A phenylalanine on a short helix lay at the heart of the binding site, with a valine and several charged residues beside it. The target was an FeS cluster biogenesis domain-containing protein from Paenibacillus, and its partner a 78-residue minibinder. Every structure and outcome described here was computed rather than measured.

Target sequence: MRIIFTESAAAEIRRILDRQAGGRLKLVYDAEGCGCAVSGVPTLWITDEPDRNDFIVAGDPFEMLMDRKHEVFFEENMTIDYQASGYCFVLKSSGQIYNANMRLIDKRNAVANR

Starting binder, the first lead: GRPISKERLERILKKLAEYLKKGEEIIMSPAEAYIILRNFFPDPPLKDGEEKEIPTEDGYRLRFRRDGDDVIISLVEN

In silico complex, binder last:
């Protein structure tokens, strides 16, 4: 599995990462979203530490953490784009949009300030 | 939300089978397993203590067994 970030996505992620030290990107597959989400909801996190079952997904320019069991839900080649007009990320492949309004959640702010 | 496409579902099932053939253990939450099982069974697709099988390619089936908050996925030959 490999993640390509568009220039706009990479720039926005870099801007957010630079707000404080540390942090790793993680692609999360949230199966416990609201009752209207029936296919799981991909979400992008910034986190300080890998979880036990996380592995590193090759990416350009960023490596990505992911829970190994979640890899089955994605394709071999994935793209992350950023839609500045909507202030949201897009997760897609060549044939499918996985999330057209993907959130980025900076978990460093929830924990690191303590 | 929308159910996943038939093509995407087939890819997921193939990847699951490939991991299990490599000897990888797969345990999902009921919510994670629901993403797959809802395409085959009416709600609730898998109750605590139940076991259900779904087809995959090339003479294999996937067995989903629910044990509390864990869904254990194994590969079964036809």
């Amino acid at each position: 599995m490999r993640i390509i970030f568009t220039e706009s996505a990479a720039a926005e992620i870099r801007r957010i990462l630079d707000r404080q030290a540390g942090g790793r990107l993680k692609l999360v597959y949230d199966a416990e979203g609201c009752g209207c989400a029936v296919s799981g909801v991909p979400t992008l996190w910034i986190t300080d530490e890998p979880d036990r079952n996380d592995f590193i997904v090759a990416g350009d320019p960023f490596e990505m953490l992911m829970d190994r069991k979640h890899e089955v839900f994605f394709e071999e080649n994935m793209t992350i784009d950023y839609q500045a007009s909507g202030y949201c990320f897009v997760l897609k492949s060549s044939g499918q949009i996985y999330n057209a309004n993907m959130r980025l959640i900076d978990k460093r702010n929830a924990v690191a300030n303590r | 939300g929308r159910p996943i496409s038939k093509e995407r579902l087939e890819r997921i099932l193939k990847k699951l089978a490939e991991y299990l053939k490599k000897g990888e253990e797969i345990i999902m939450s009921p919510a994670e397993a629901y993403i797959i099982l809802r395409n085959f069974f009416p709600d609730p697709p898998l109750k605590d203590g139940e076991e259900k099988e779904i087809p995959t390619e090339d003479g294999y089936r996937l067995r989903f067994r629910r044990d509390g908050d864990d869904v254990i996925i194994s590969l079964v030959e036809n």

Each step made substitutions in the current lead, the best binder so far, and only improvements were carried forward.

## Step 1: Arg11 and Ile35

Phenylalanine went in place of Arg11, which contacted target Glu75 and Gln96, and tryptophan in place of Ile35, which nestled against target Tyr29, Ala31, Ser39 and Phe73. The computed binding call was a large loss. No reliable complex emerged; lost polar contacts or crowding could have been responsible.

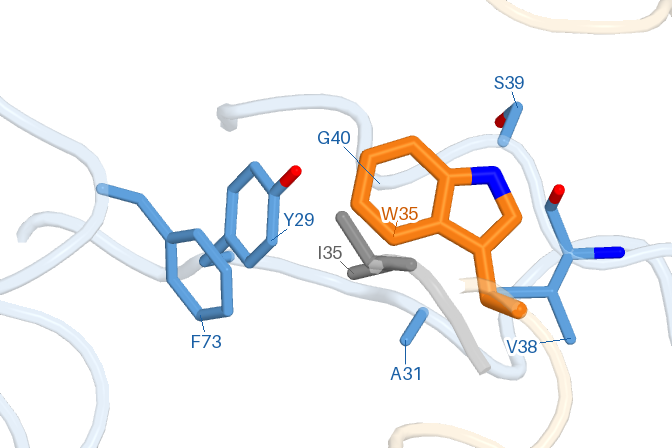
Tryptophan (new, orange) in place of Ile35 (old, gray), near target Tyr29, Ser39 and Phe73 (blue). Dashes in these pictures mark polar contacts in a single prediction; the discussion ignores those that don't recur across predictions.

## Step 2: Met28, Ala31 and Ile35

This step put asparagine in place of Met28, tryptophan in place of Ala31 and methionine in place of Ile35. Met28 and Ile35 had touched target Phe73, and the alanine target Ala31 and Glu32. Predicted affinity declined from the current lead. The binder docked differently, perhaps because the tryptophan claimed much of Ile35's former patch.

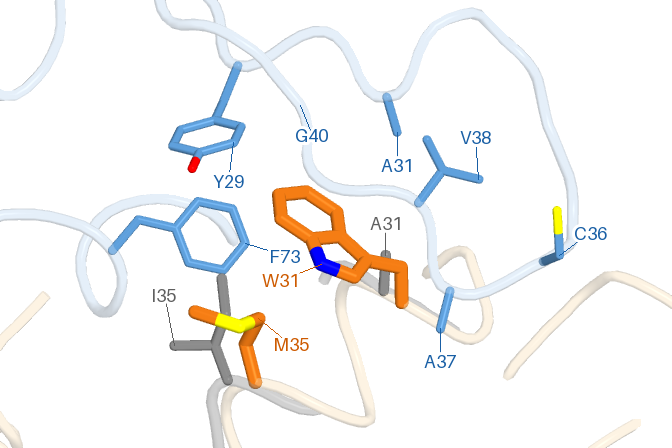
Tryptophan in place of Ala31 and methionine in place of Ile35 near target Tyr29 and Phe73, with the old binder overlaid on the new pose.

## Step 3: Lys15

Arginine went in place of Lys15, which touched target Val72 and hydrogen-bonded to the target backbone at Glu71 and Phe74. This yielded a binder predicted to be roughly equivalent, so lysine stayed. Arginine added a salt bridge to target Glu71 but lost the Phe74 bond, plausibly an even trade.

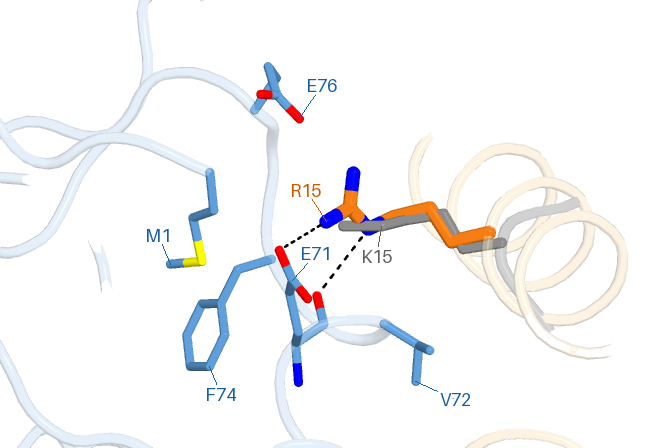
Arginine in place of Lys15, near target Glu71, Val72 and Phe74.

## Step 4: Ser5, Arg11 and Glu32

The substitutions were valine in place of Ser5, lysine in place of Arg11 and aspartate in place of Glu32. Ser5 had no stable contact, while Arg11 and Glu32 formed salt bridges with target Glu75 and Lys69, respectively. Together they were predicted to impair binding greatly. The binder could not be placed reliably, suggesting that preserving charge was not enough.

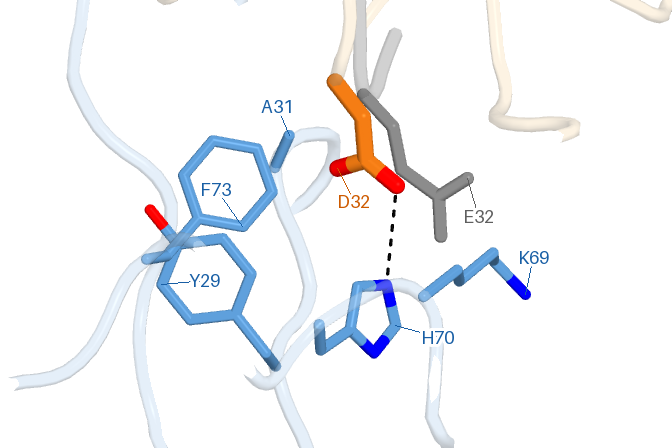
Aspartate in place of binder Glu32, near target Lys69 and His70.

## Step 5: Ile4, Ile36 and Arg38

Lysine went in place of Ile4, phenylalanine in place of Ile36 and proline in place of Arg38. The originals touched target Ser39, Phe73 and Val38, respectively. Afterwards, modelled binding was far weaker. No convincing arrangement was found; proline may have disrupted the binder's second helix, though it was not tested alone.

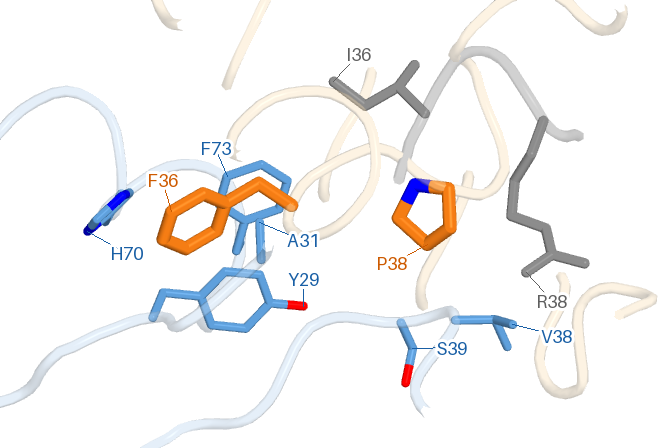
Phenylalanine in place of Ile36 and proline in place of Arg38, overlaid on the earlier pose near target Val38 and Phe73.

## Step 6: Ile12 and Glu32

Valine went in place of Ile12, which rested on target Val72 and Phe73, and aspartate in place of Glu32, which bonded to target Lys69 and His70. The pair was predicted to be strongly affinity-reducing. Both new residues touched only target Phe73, and binder Ile4 and Arg38 lost their contacts. The shorter side chains probably lacked reach.

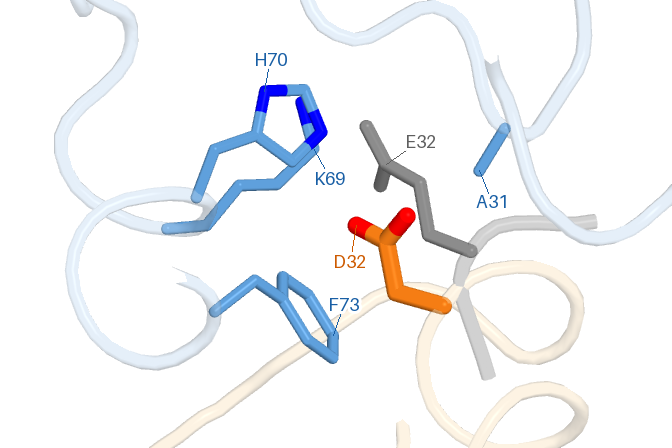
Aspartate in place of binder Glu32, near target Lys69, His70 and Phe73.

## Step 7: Lys15

Valine was tried in place of Lys15, the hydrogen-bond donor to target Glu71 and Phe74. The computed binding call was a loss. Valine kept the contact with target Val72, but its side chain cannot donate hydrogen bonds, which likely explained the cost.

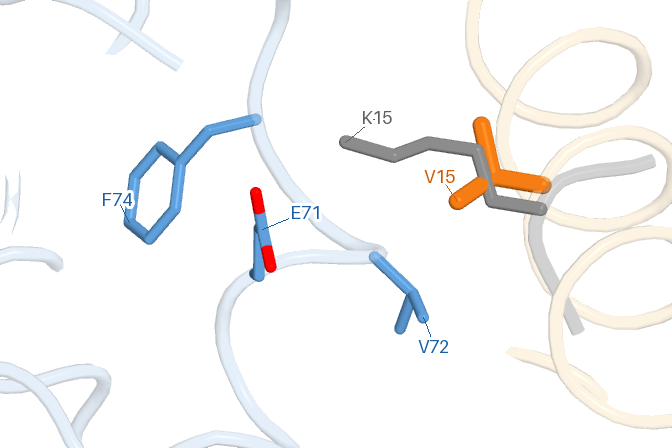
Valine in place of Lys15, near target Glu71, Val72 and Phe74.

## Step 8: Met28 and Glu32

Isoleucine went in place of Met28, a neighbour of target Phe73, and tryptophan in place of Glu32, the partner of target Lys69 and His70. Predicted affinity fell far below the current lead's. No dependable complex resulted, possibly because tryptophan added bulk while removing a complementary charge.

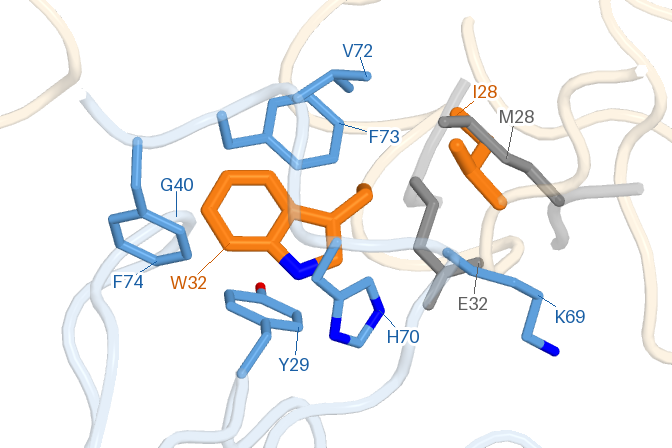
Tryptophan in place of binder Glu32 and isoleucine in place of Met28, near target Lys69, His70 and Phe73.

## Step 9: Ile35 and Arg38

Tyrosine went in place of Ile35, seated against target Tyr29 and Phe73, and isoleucine in place of Arg38, which touched target Val38. This yielded a much looser binder in the prediction. Its placement was uncertain; as in step 1, an aromatic ring at position 35 may have been too large.

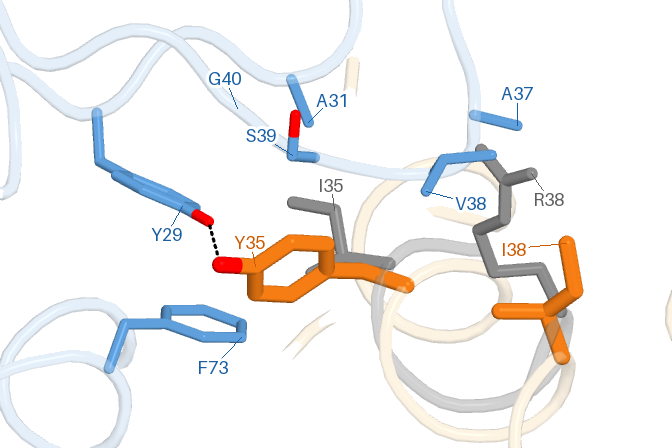
Tyrosine in place of Ile35 and isoleucine in place of Arg38, near target Tyr29, Val38 and Phe73.

## Step 10: Gly1 and Met28

Isoleucine went in place of Gly1, which grazed target Val38, and glycine in place of Met28, which leaned on target Phe73. The pair was predicted to impair binding severely. Ile1 met target Val38, but Gly28 only brushed target Lys69, and Ile35 also parted from Phe73. Uncovering that ring was a plausible cause.

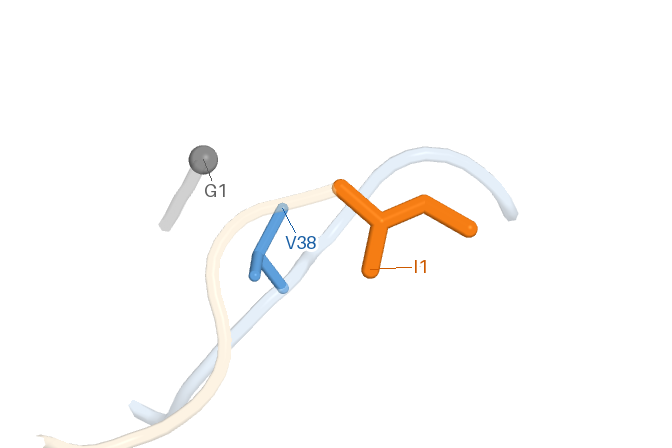
Isoleucine in place of Gly1 near target Val38, with the old binder overlaid on the new pose.

## Step 11: Met28

Phenylalanine went in place of Met28, which reached target Phe73 from the binder's first strand. Following this substitution, the design was predicted to bind more strongly and became the current lead. Phe28 lay against both target Phe73 and Lys69, its broad ring probably covering their nonpolar surfaces better.

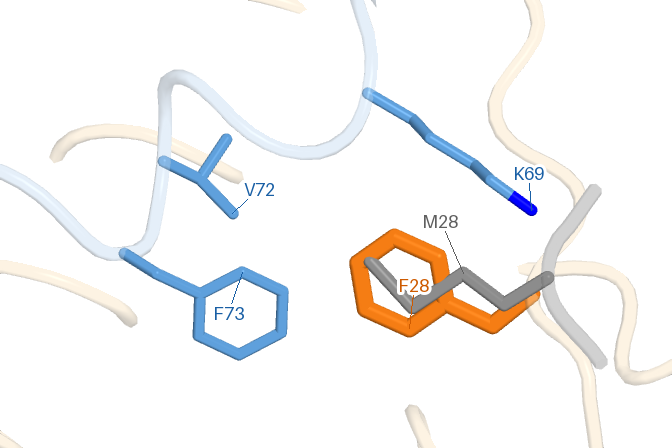
Phenylalanine in place of Met28, near target Lys69 and Phe73.

## Step 12: Arg8, Ser29 and Ile35

This step put asparagine in place of Arg8, threonine in place of Ser29 and valine in place of Ile35. Arg8 had contacted target Tyr29, Phe73 and Tyr98, Ser29 had skimmed target Glu32 and Lys69, and Ile35 had filled the patch beside Phe73. The set was predicted to be affinity-enhancing and was carried forward.

Asn8 took over Arg11's hydrogen bond to target Gln96, Thr29 hydrogen-bonded to target Glu32, and Val35 still touched target Ser39 and Phe73. The new bonds may have helped, although the two chains' Glu32 side chains now brought like charges close. No single substitution could be credited.

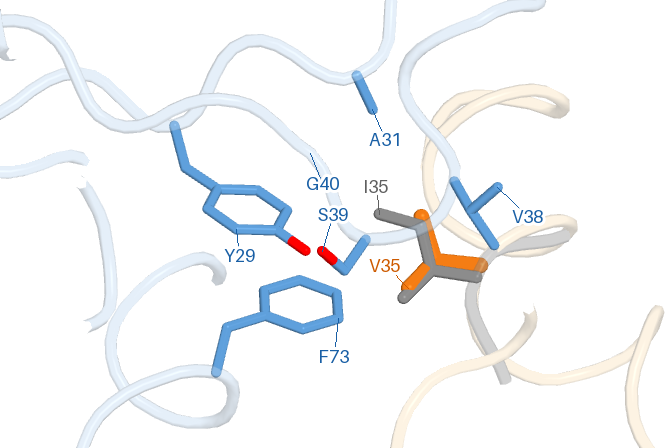
Valine in place of Ile35, near target Tyr29, Ser39 and Phe73.

## Step 13: Ile4 and Tyr19

Methionine went in place of Ile4, now only grazing target Val38 and Ser39, and lysine in place of Tyr19, which touched target Val72 and hydrogen-bonded to Glu71. The computed binding call was a gain, and both were kept. Met4 made no lasting contact and Arg38 left target Val38, but Lys19 retained the tyrosine's packing and formed a salt bridge with Glu71. That pairing may have contributed, though it was not isolated.

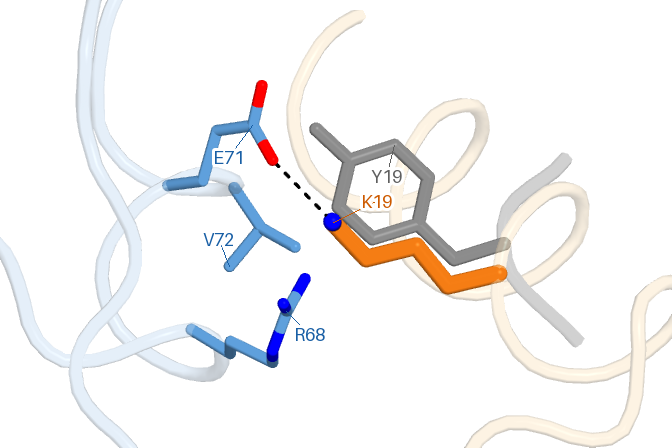
Lysine in place of Tyr19, near target Glu71 and Val72.

## Step 14: Ile36

Tryptophan was tried in place of Ile36, which met target Phe73 from the second helix. Predicted affinity declined steeply from the current lead. Trp36 found no stable contact, and packing by binder Lys19 and Ala31 diminished, suggesting that the large ring did not fit.

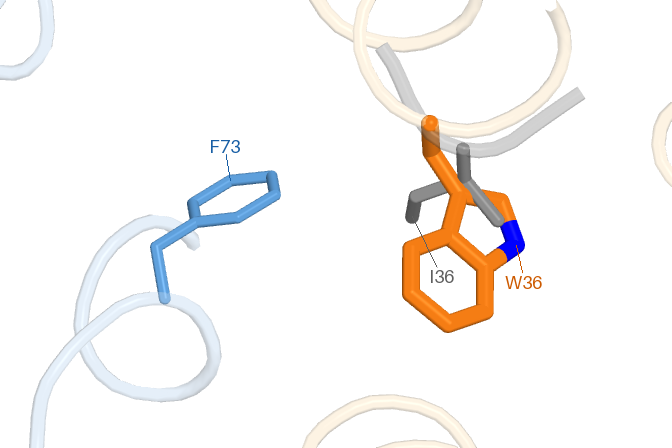
Tryptophan in place of Ile36, near target Phe73.

## Step 15: Ile12 and Lys19

Phenylalanine went in place of Ile12, which spanned target Val72 and Phe73, and aspartate in place of Lys19, the partner of target Glu71. This yielded a far looser modelled binder. Phe12 touched only Val72, Asp19 disengaged, and hydrogen bonds along the first helix were lost. Both excess bulk and repulsion from Glu71 were plausible causes.

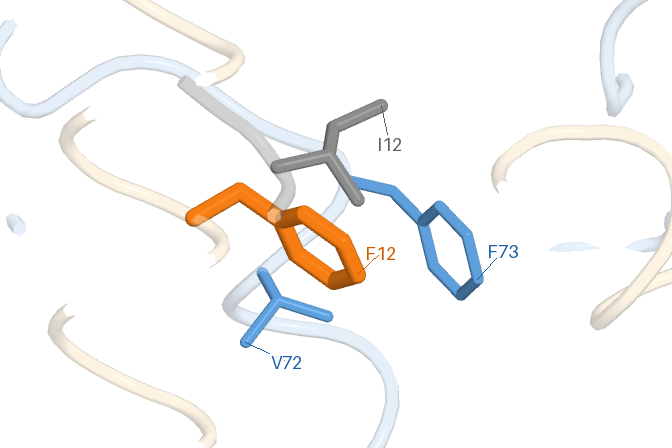
Phenylalanine in place of Ile12, near target Val72 and Phe73.

## Step 16: Asn8, Leu16 and Glu32

Leucine went in place of Asn8, methionine in place of Leu16 and lysine in place of Glu32. Their former target partners included Gln96, Val72 and Lys69, respectively. The combination was predicted to impair binding greatly. No trustworthy complex appeared, perhaps partly because Lys32 would repel target Lys69.

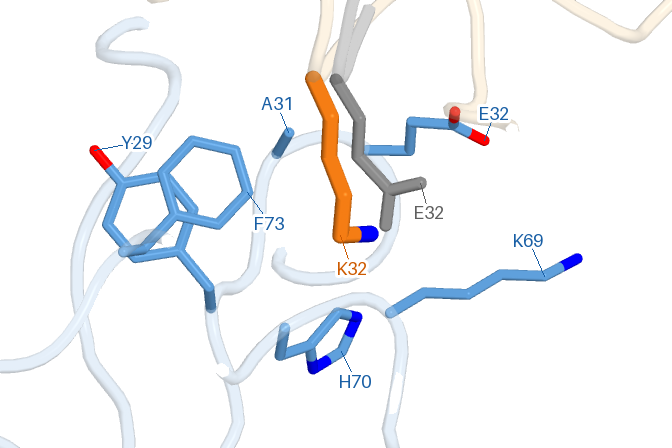
Lysine in place of binder Glu32, near target Glu32, Lys69 and His70.

## Step 17: Glu24 and Glu32

Tyrosine went in place of Glu24, a loop residue brushing target Arg68, and valine in place of Glu32, still bonded to target Lys69 and His70. Afterwards, the binder was expected to bind far more weakly. Tyr24 had no persistent partner, Val32 touched only target Phe73, and Val35 slipped off that ring. Losing the glutamate's polar bonds probably contributed.

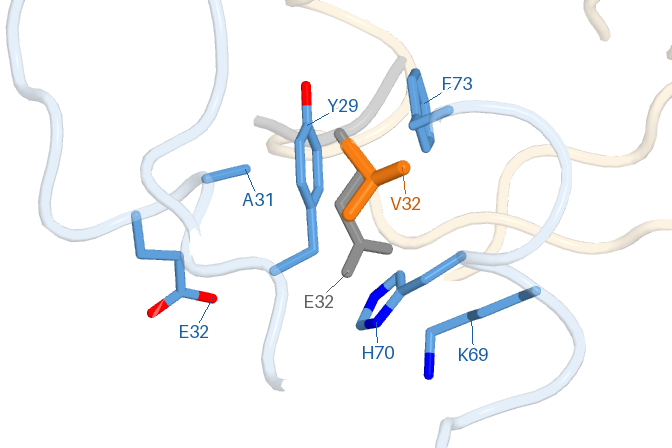
Valine in place of binder Glu32, near target Lys69, His70 and Phe73.

## What the predictions favored

The best design came from step 13, with a confidently modelled interface and far better predicted binding than the start. It carried Met4, Asn8, Lys19, Phe28, Thr29 and Val35.

Final sequence: GRPMSKENLERILKKLAEKLKKGEEIIFTPAEAYVILRNFFPDPPLKDGEEKEIPTEDGYRLRFRRDGDDVIISLVEN

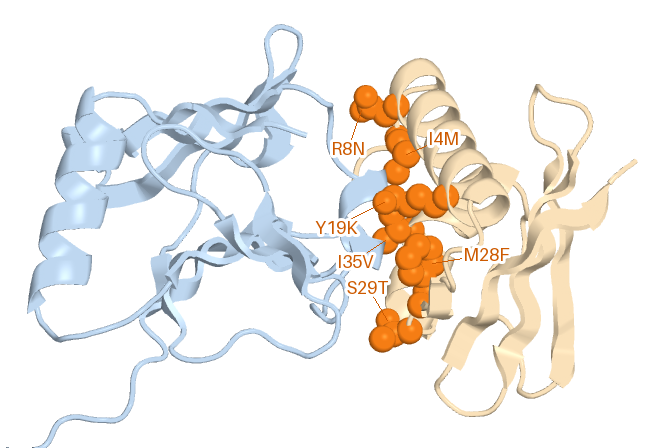
The final complex, with the target pale blue, the binder pale orange and side chains that differ from the start as orange spheres.

The predictions favored a hydrophobic cradle around target Val72 and Phe73: phenylalanine at binder position 28, the only gain isolated, and aliphatic side chains at 12, 16, 35 and 36. Around it, they favored a long cationic donor at 15 for the target backbone and glutamate at 32 for target Lys69 and His70. Lysine at 19 and small polar residues at 8 and 29 had support only in combinations.

They argued against tryptophan at 36 and valine at 15. Less directly, since other substitutions always came along, they also warned against aromatic rings at 12 or 35, an acid at 19, and any replacement of binder Glu32, even aspartate.